# Reading a nanobody interface on a rhodanese-like protein

The target, a rhodanese-like domain-containing protein from Alphaproteobacteria: MKTSSDYLKEASAVVEKIDVQQGIERHKSGDAIFVDVRDSADIASTGTIAGALKIPRGFIEFAADDTTPFHNKALSKDQEIILVCGAGGMAALTGKTMMEMGYTNIKNVGGIGDWIKAEGPLEE

The starting binder, a 114-residue nanobody: QVQLVETGGGLVQPGGSLRLSCTASGFTFSKKQMTWYRQAPGKQRELVAVIYGKNGYTNYTDSVRGRFTISRDNTKNMVYLQMNSLKPEDTAVYYCNVGSNESWGQGTQVTVSS

Predicted complex (target, then binder):
């Protein structure tokens, strides 16, 4: 029987984690799409990474699926996609799901709090 | 080295329209995410609009959604911002950028005033 800790361990084993400074460098390049997978209330309370797509974790399987009308067209299988959440766990779980769906360039930058502390580009 | 040149600003009455242009060089334009930011006096720069390189998908800050349209011309390495239904609160210096590159252009002043 799997616990949340088991799922997080499995996801962290396969989803590349990058630190905030690496994330900021990827943001500067214009090559990566950032996705915030938190609920809208949490995003409203802190803001998010400038230009990030706001797709809650609970919808990611539909937003990432290019065979459905729910697909977000900014998400393509070879695009560099960098995930953020509150503490890093939801980003890891989302990343594993997207890799299983065929995404080949997924990274986890962890929690929005560290991004804010590092004064990374933000939007309201 | 990234170079960005913004043009098209000016003085316009509330409800009016302006079209901003950005000429970009020093990088492979067609694959890059391009952005418009603005900075009002005494405020930090804020994101206005983004156009993603691969699929041309666009996103906007809530205060301009439905009024502003970002677009690009990959053959001319240009980004545009069509601004309609302008309000006094849109008064700012407008900047384009690739991603959040630290080398900003001079920007173009937009003033919405009766």
């Amino acid at each position: 029987m799997k616990t949340s800790s088991d799922y997080l361990k499995e996801a962290s084993a396969v989803v590349e984690k990058i630190d905030v400074q690496q994330g900021i460098e990827r943001h500067k390049s214009g090559d990566a799409i950032f996705v915030d997978v938190r609920d809208s209330a949490d995003i409203a309370s802190t803001g998010t990474i400038a230009g990030a797509l706001k797709i809650p974790r609970g919808f990611i399987e539909f937003a990432a699926d290019d065979t459905t009308p729910f697909h977000n067209k900014a998400l393509s299988k070879d695009q560099e996609i960098i995930l953020v959440c509150g503490a890093g766990g939801m980003a890891a779980l989302t990343g594993k799901t997207m890799m299983e769906m065929g995404y080949t360039n997924i990274k986890n930058v962890g929690g929005i709090g560290d991004w804010i502390k590092a004064e990374g580009p933000l939007e309201e | 080295q990234v170079q960005l040149v913004e043009t098209g600003g000016g003085l316009v009455q509330p409800g009016g329209s302006l079209r901003l242009s950005c000429t970009a060089s020093g990088f492979t334009f067609s694959k890059k995410q391009m952005t418009w930011y603005r900075q009002a006096p005494g405020k930090q720069r804020e994101l206005v609009a983004v156009i993603y390189g691969k699929n041309g998908y666009t996103n906007y800050t809530d205060s301009v959604r439905g009024r502003f349209t970002i677009s690009r011309d990959n053959t001319k390495n240009m980004v545009y911002l069509q601004m309609n239904s302008l309000k006094p609160e849109d008064t700012a210096v407008y900047y384009c950028n690739v991603g959040s590159n630290e080398s900003w252009g001079q920007g173009t002043q937009v003033t919405v005033s009766s």

Residues are numbered sequentially along each chain, not by an antibody scheme. All structures and binding effects here were computed, and none was measured.

The site on the target comprised a helical stretch (H27 to S29), the loop after it (G30 to A32), strand residue I33, and loops around A50 to L53 and H71 to Q79. The nanobody met it with all three binding loops. CDR1 lay against target S29 to D31, CDR2 reached target I33, L53 and the residues from N72 to D78, and CDR3 sat beside target H27 and K28.

## 1. S100R

S100R, in CDR3, scored far below the starting design. The serine had hydrogen-bonded to target H27 and the backbone of K28, packed against P121, and paired its own backbone with that of H27. With arginine, the complex could not be modelled reliably. A long, positive side chain may be poorly suited to a position so near target K28.

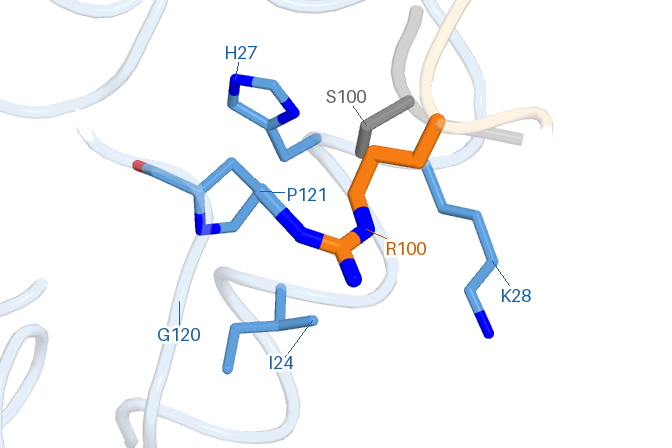
S100R near target H27, K28 and P121, with the old side chain gray, the new one orange and target residues blue. Dashes in these pictures mark polar contacts in a single prediction; the text follows the consensus of the predictions, so the two can differ.

## 2. Y52I/G99T

Y52I/G99T was computed to be strongly unfavorable, and no dependable binding geometry emerged. In CDR2, Y52 had rested on target I33, L53 and A74 while hydrogen-bonding to the G51 backbone. Isoleucine is hydrophobic but lacks both the reach and the hydroxyl. Threonine added a branched side chain where CDR3's G99 had skimmed target H27, K28 and G30. Either mutation could have been responsible.

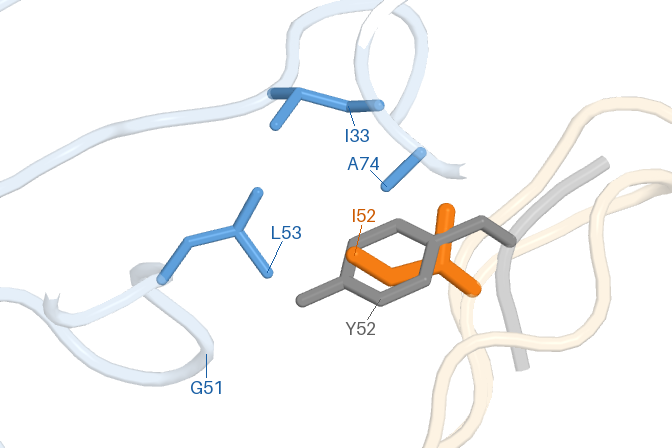
Y52I among target I33, G51, L53 and A74.

## 3. K31M/N101G

Predicted affinity decreased with K31M/N101G. Position 31 in CDR1 only grazed target G30 before and after, as position 101 in CDR3 did target K28. However, neighboring binder residue S100 lost its backbone hydrogen bond with target H27. Glycine may have loosened the loop, although the two mutations were not separated.

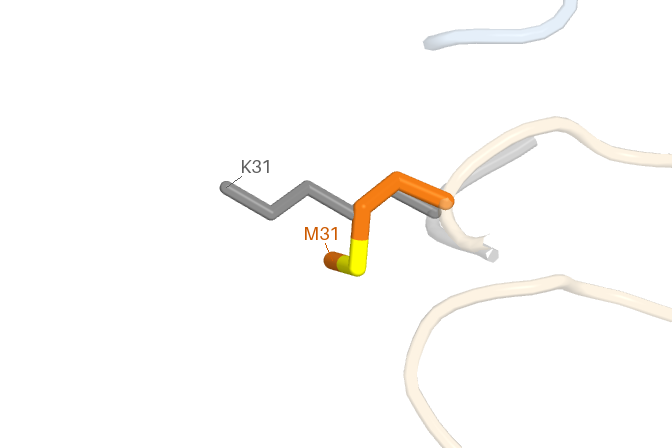
K31M, with no target residue close enough to be drawn.

## 4. Y57N/S100G

With Y57N/S100G, computed binding went down sharply and the nanobody's placement became uncertain. Y57 in CDR2 had packed against target N72 and A74. Glycine at binder position 100 removed the serine hydroxyl and added flexibility where the backbone had paired with target H27. That is a plausible cost, but it was not isolated.

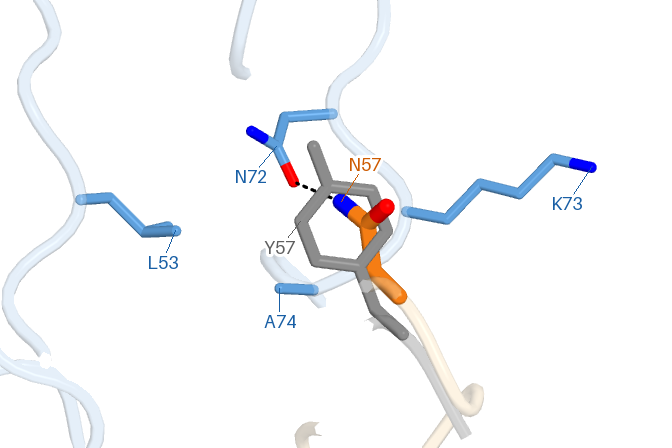
Y57N beside target L53, N72, K73 and A74.

## 5. S100G/N101V

S100G/N101V also scored far below the starting design, without a trustworthy model of the complex. N101 had made little contact with target K28, whereas S100 had held several hydrogen bonds. Two large drops now shared S100G, which cast suspicion on the glycine, though branched valine could also have distorted CDR3.

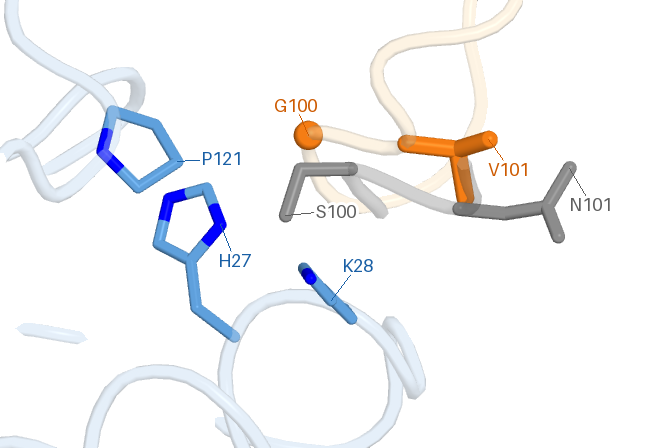
S100G/N101V near target H27, K28 and P121.

## 6. K32W/N55Y

Predicted affinity decreased steeply for K32W/N55Y, leaving the binding mode unresolved. K32 in CDR1 had formed a salt bridge with target D31, packed against it and hydrogen-bonded to the S29 backbone. N55 in CDR2 had bonded to the backbone of target K73. Both polar residues became bulky aromatics, and tryptophan cannot supply the charge for a salt bridge.

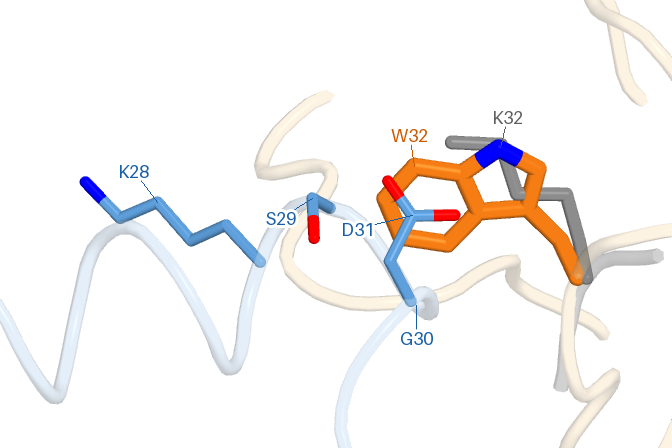
K32W overlaid on the earlier design's pose, with target K28, S29, G30 and D31.

## 7. K54R/S100H

K54R/S100H scored above the starting design and became the best design so far. In CDR2, R54 kept the lysine's salt bridge with target D78 and added a hydrogen bond to Q79, as arginine's broad charged tip allows. H100 traded the serine's contacts for packing on target H27 and A50 and a backbone-to-backbone bond with K28. Its compact, usually neutral ring may suit that surface.

Elsewhere, binder Q33 gained a hydrogen bond to the backbone of target A32, and framework residue L47 packed against target A50. Both mutations were carried forward, and their separate contributions remained unknown.

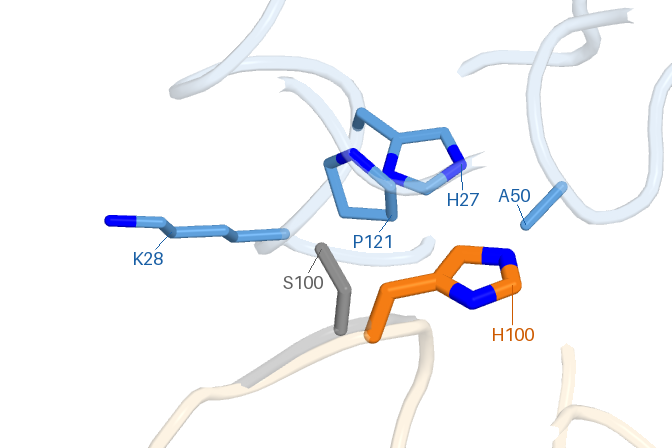
S100H with target H27, K28, A50 and P121.

## 8. K32H

K32H alone was computed to be highly unfavorable relative to the best design so far, and the model could not place the nanobody with confidence. Histidine is shorter than lysine and mostly uncharged at neutral pH, so it probably could not maintain the salt bridge to target D31 or reach the S29 backbone. This single mutation gave direct evidence that the prediction depended on binder K32.

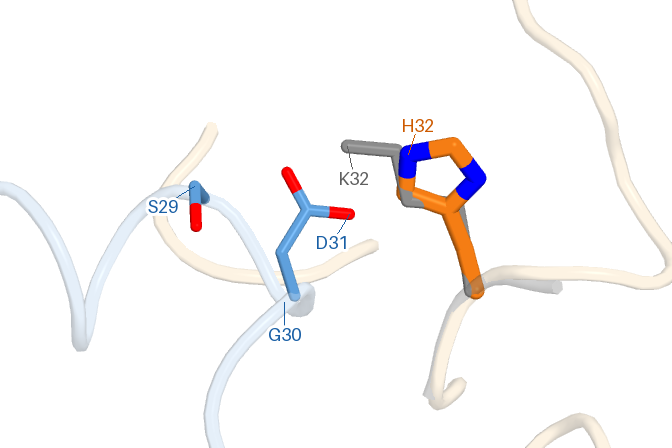
K32H overlaid on the earlier design's pose, near target S29, G30 and D31.

## 9. Q33E/Y52F

Computed binding went far down with Q33E/Y52F, and no reliable pose was found. Q33 in CDR1 had packed on target G30, paired backbones with it and bonded to the A32 backbone. Glutamate removes the amide donor and brings negative charge near target D31. Phenylalanine keeps a ring for target I33 and A74 but lacks a hydroxyl for the G51 backbone. Both mutations preserved shape while changing polar chemistry, and either may have mattered.

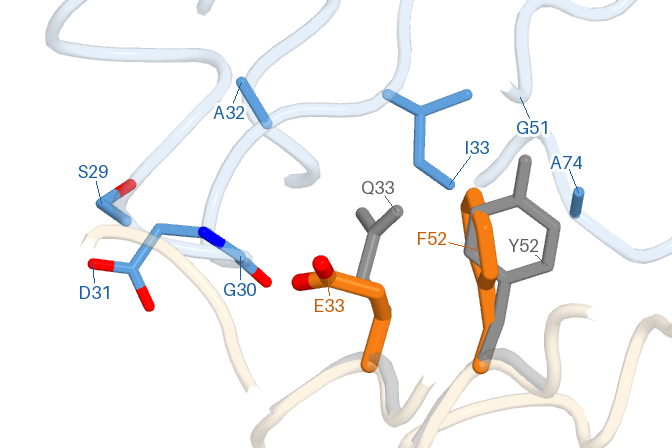
Q33E/Y52F overlaid on the earlier design's pose, with target S29 to I33, G51 and A74.

## 10. Y52H/V98T

Y52H/V98T scored far below the best design so far and yielded no convincing complex. Histidine can hydrogen-bond, but it is shorter and more polar than tyrosine, so it may not both cover target I33 and reach G51. V98 in CDR3 had only brushed target K28 and S29, although threonine there could have affected the loop indirectly.

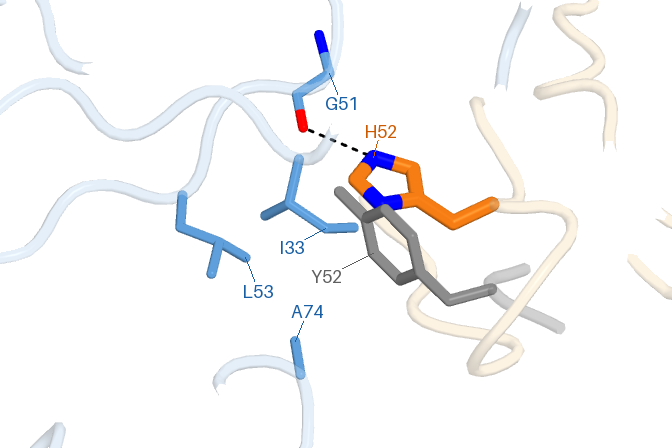
Y52H near target I33, G51, L53 and A74.

## 11. N55Q/E102D

Predicted affinity increased with N55Q/E102D, and both mutations were kept in the new best design so far. Binder Q55 still packed against target K73 but lost the asparagine's hydrogen bond to its backbone. In CDR3, D102 retained the glutamate's packing and salt bridge with target K28. Each mutation altered length by one carbon while preserving the functional group. The contacts did not explain the gain.

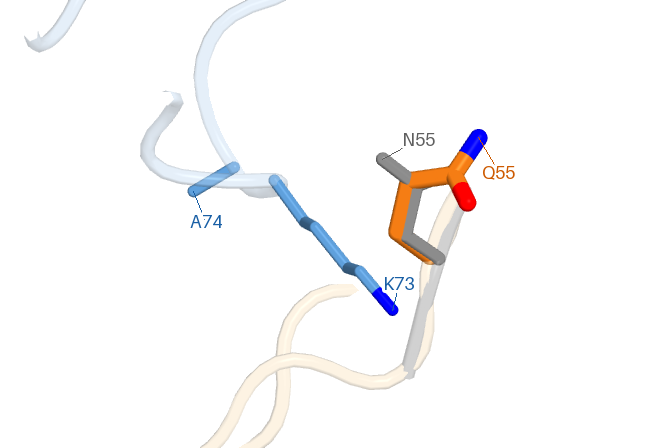
N55Q beside target K73 and A74.

## 12. K32P/D102T

K32P/D102T brought a large decrease in predicted affinity, with the docking left uncertain. It removed the binder's side of two salt bridges, from K32 to target D31 and from D102 to target K28. Proline also constrains the backbone of CDR1. Because K32H had already been costly alone, this design said little about position 102.

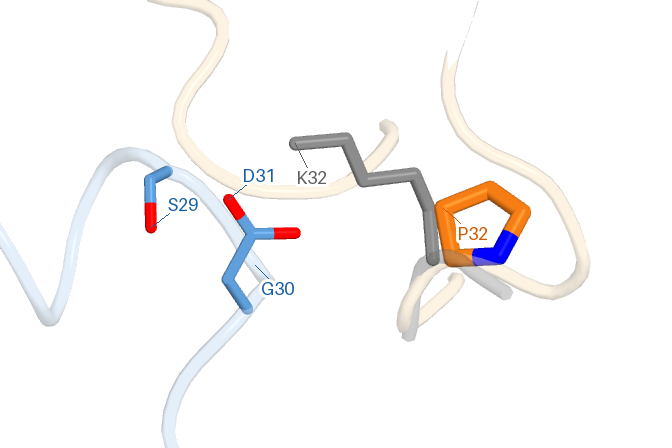
K32P overlaid on the earlier design's pose, near target S29, G30 and D31.

## 13. G99W/H100S

For G99W/H100S, computed binding went down a long way and no pose was credible. Returning to serine removed the ring that had packed on target H27 and A50. Serine had supported an interface in the starting design, however, so the tryptophan was the likelier cause. Binder G99 lay close to target K28 and G30, perhaps with no room for a side chain.

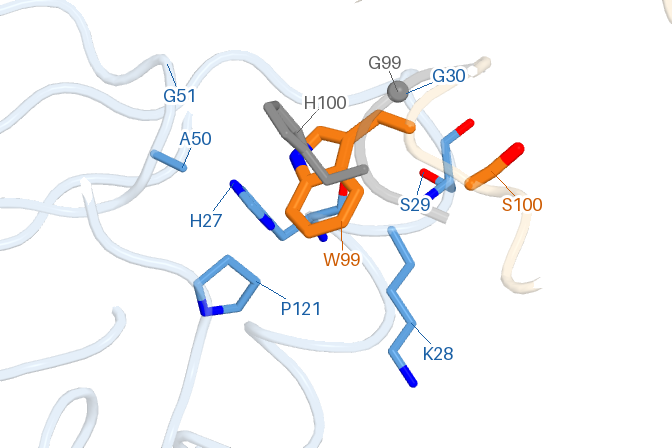
G99W/H100S overlaid on the earlier design's pose, with target H27 to G30, A50, G51 and P121.

## 14. Y52F/D102N

Y52F/D102N was computed to be very unfavorable, and the interface could not be confidently predicted. Y52 had been packing on target I33 and L53 and bonding to the G51 backbone, while D102 paired with target K28. The mutations removed a hydroxyl and a charge with little change in size. This suggested that at least one of those polar interactions was important.

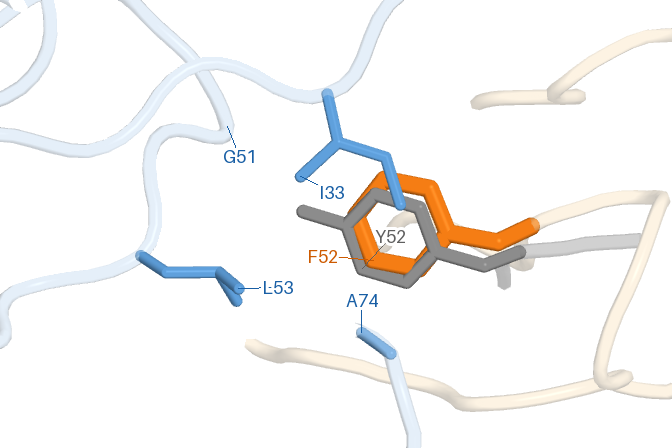
Y52F with target I33, G51, L53 and A74.

## 15. Y57G

Y57G scored above the best design so far and took its place. The tyrosine had packed on target L53, N72 and A74 and hydrogen-bonded to N72, whereas glycine made only slight contact with K73. Binder Q55 also stopped packing on target K73, but binder N59 gained a hydrogen bond to the backbone of target A52.

Removing the ring may have let CDR2 settle differently, so a residue with many contacts is not necessarily helping. In hindsight, the drop with Y57N/S100G was unlikely to reflect loss of this ring alone.

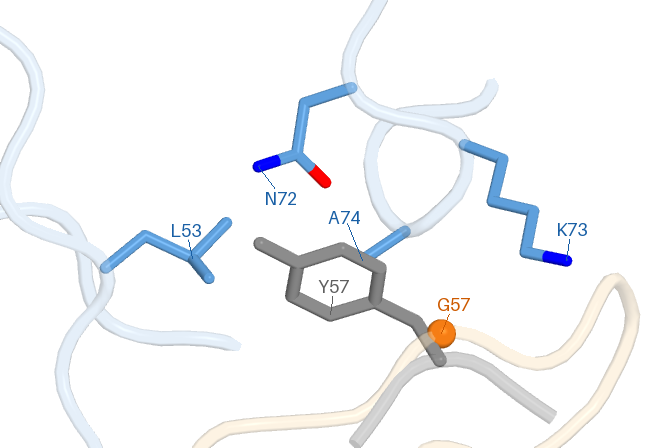
Y57G near target L53, N72, K73 and A74.

## 16. K31Q/Q55D

Predicted affinity decreased greatly with K31Q/Q55D, which gave no dependable pose and was not kept. Binder K31 had been in marginal contact with target G30, and Q55 with target H71, K73 and S76, so lost contacts did not account for the drop. The pair made the binder more negative, which might be unwelcome near target D31 and D78.

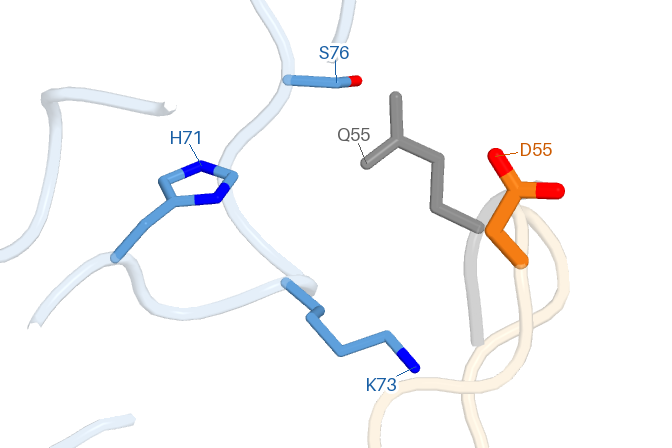
Q55D near target H71, K73 and S76.

## The resulting design

The best design overall came from design 15 and carried K54R/N55Q/Y57G/S100H/E102D. It scored far above the start, with a confidently predicted interface.

Its sequence: QVQLVETGGGLVQPGGSLRLSCTASGFTFSKKQMTWYRQAPGKQRELVAVIYGRQGGTNYTDSVRGRFTISRDNTKNMVYLQMNSLKPEDTAVYYCNVGHNDSWGQGTQVTVSS

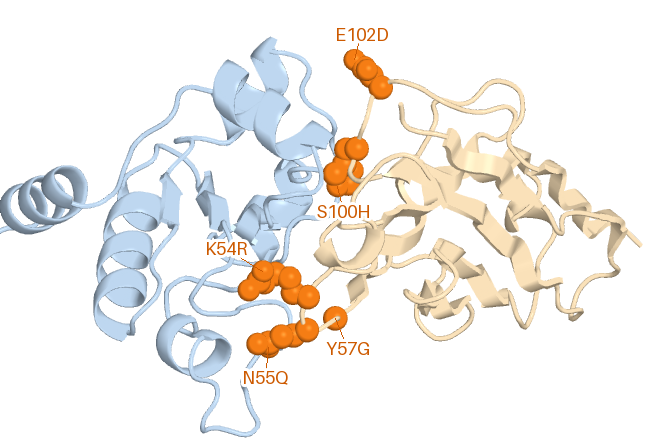
The whole final complex, with the target pale blue, the binder pale orange and side chains that differ from the start as orange spheres.

## What this target wants from a binder

The predictions favor three charge pairs: binder K32 with target D31, R54 with target D78, and an acid at 102, here aspartate, with target K28. Lysine at 32 had the most direct support.

They also favor tyrosine at binder position 52, covering target I33, L53 and A74 while bonding to the G51 backbone. Every replacement scored far lower, though each came with a second mutation. Histidine at 100 fitted against target H27 and A50, with binder L47 also packing on A50. Exposed target backbone supplied further hydrogen bonds: G30 and A32 to binder Q33, A52 to N59, K28 to H100 and N101, and A50 to H100. Glycine was preferred to tyrosine at binder position 57.

The predictions argue against losing the charge at binder position 32 or placing arginine at 100. More tentatively, since the evidence came from paired mutations, they disfavor glycine at 100 or 101, a side chain at 99, an acid at 33 or 55, and a neutral residue at 102.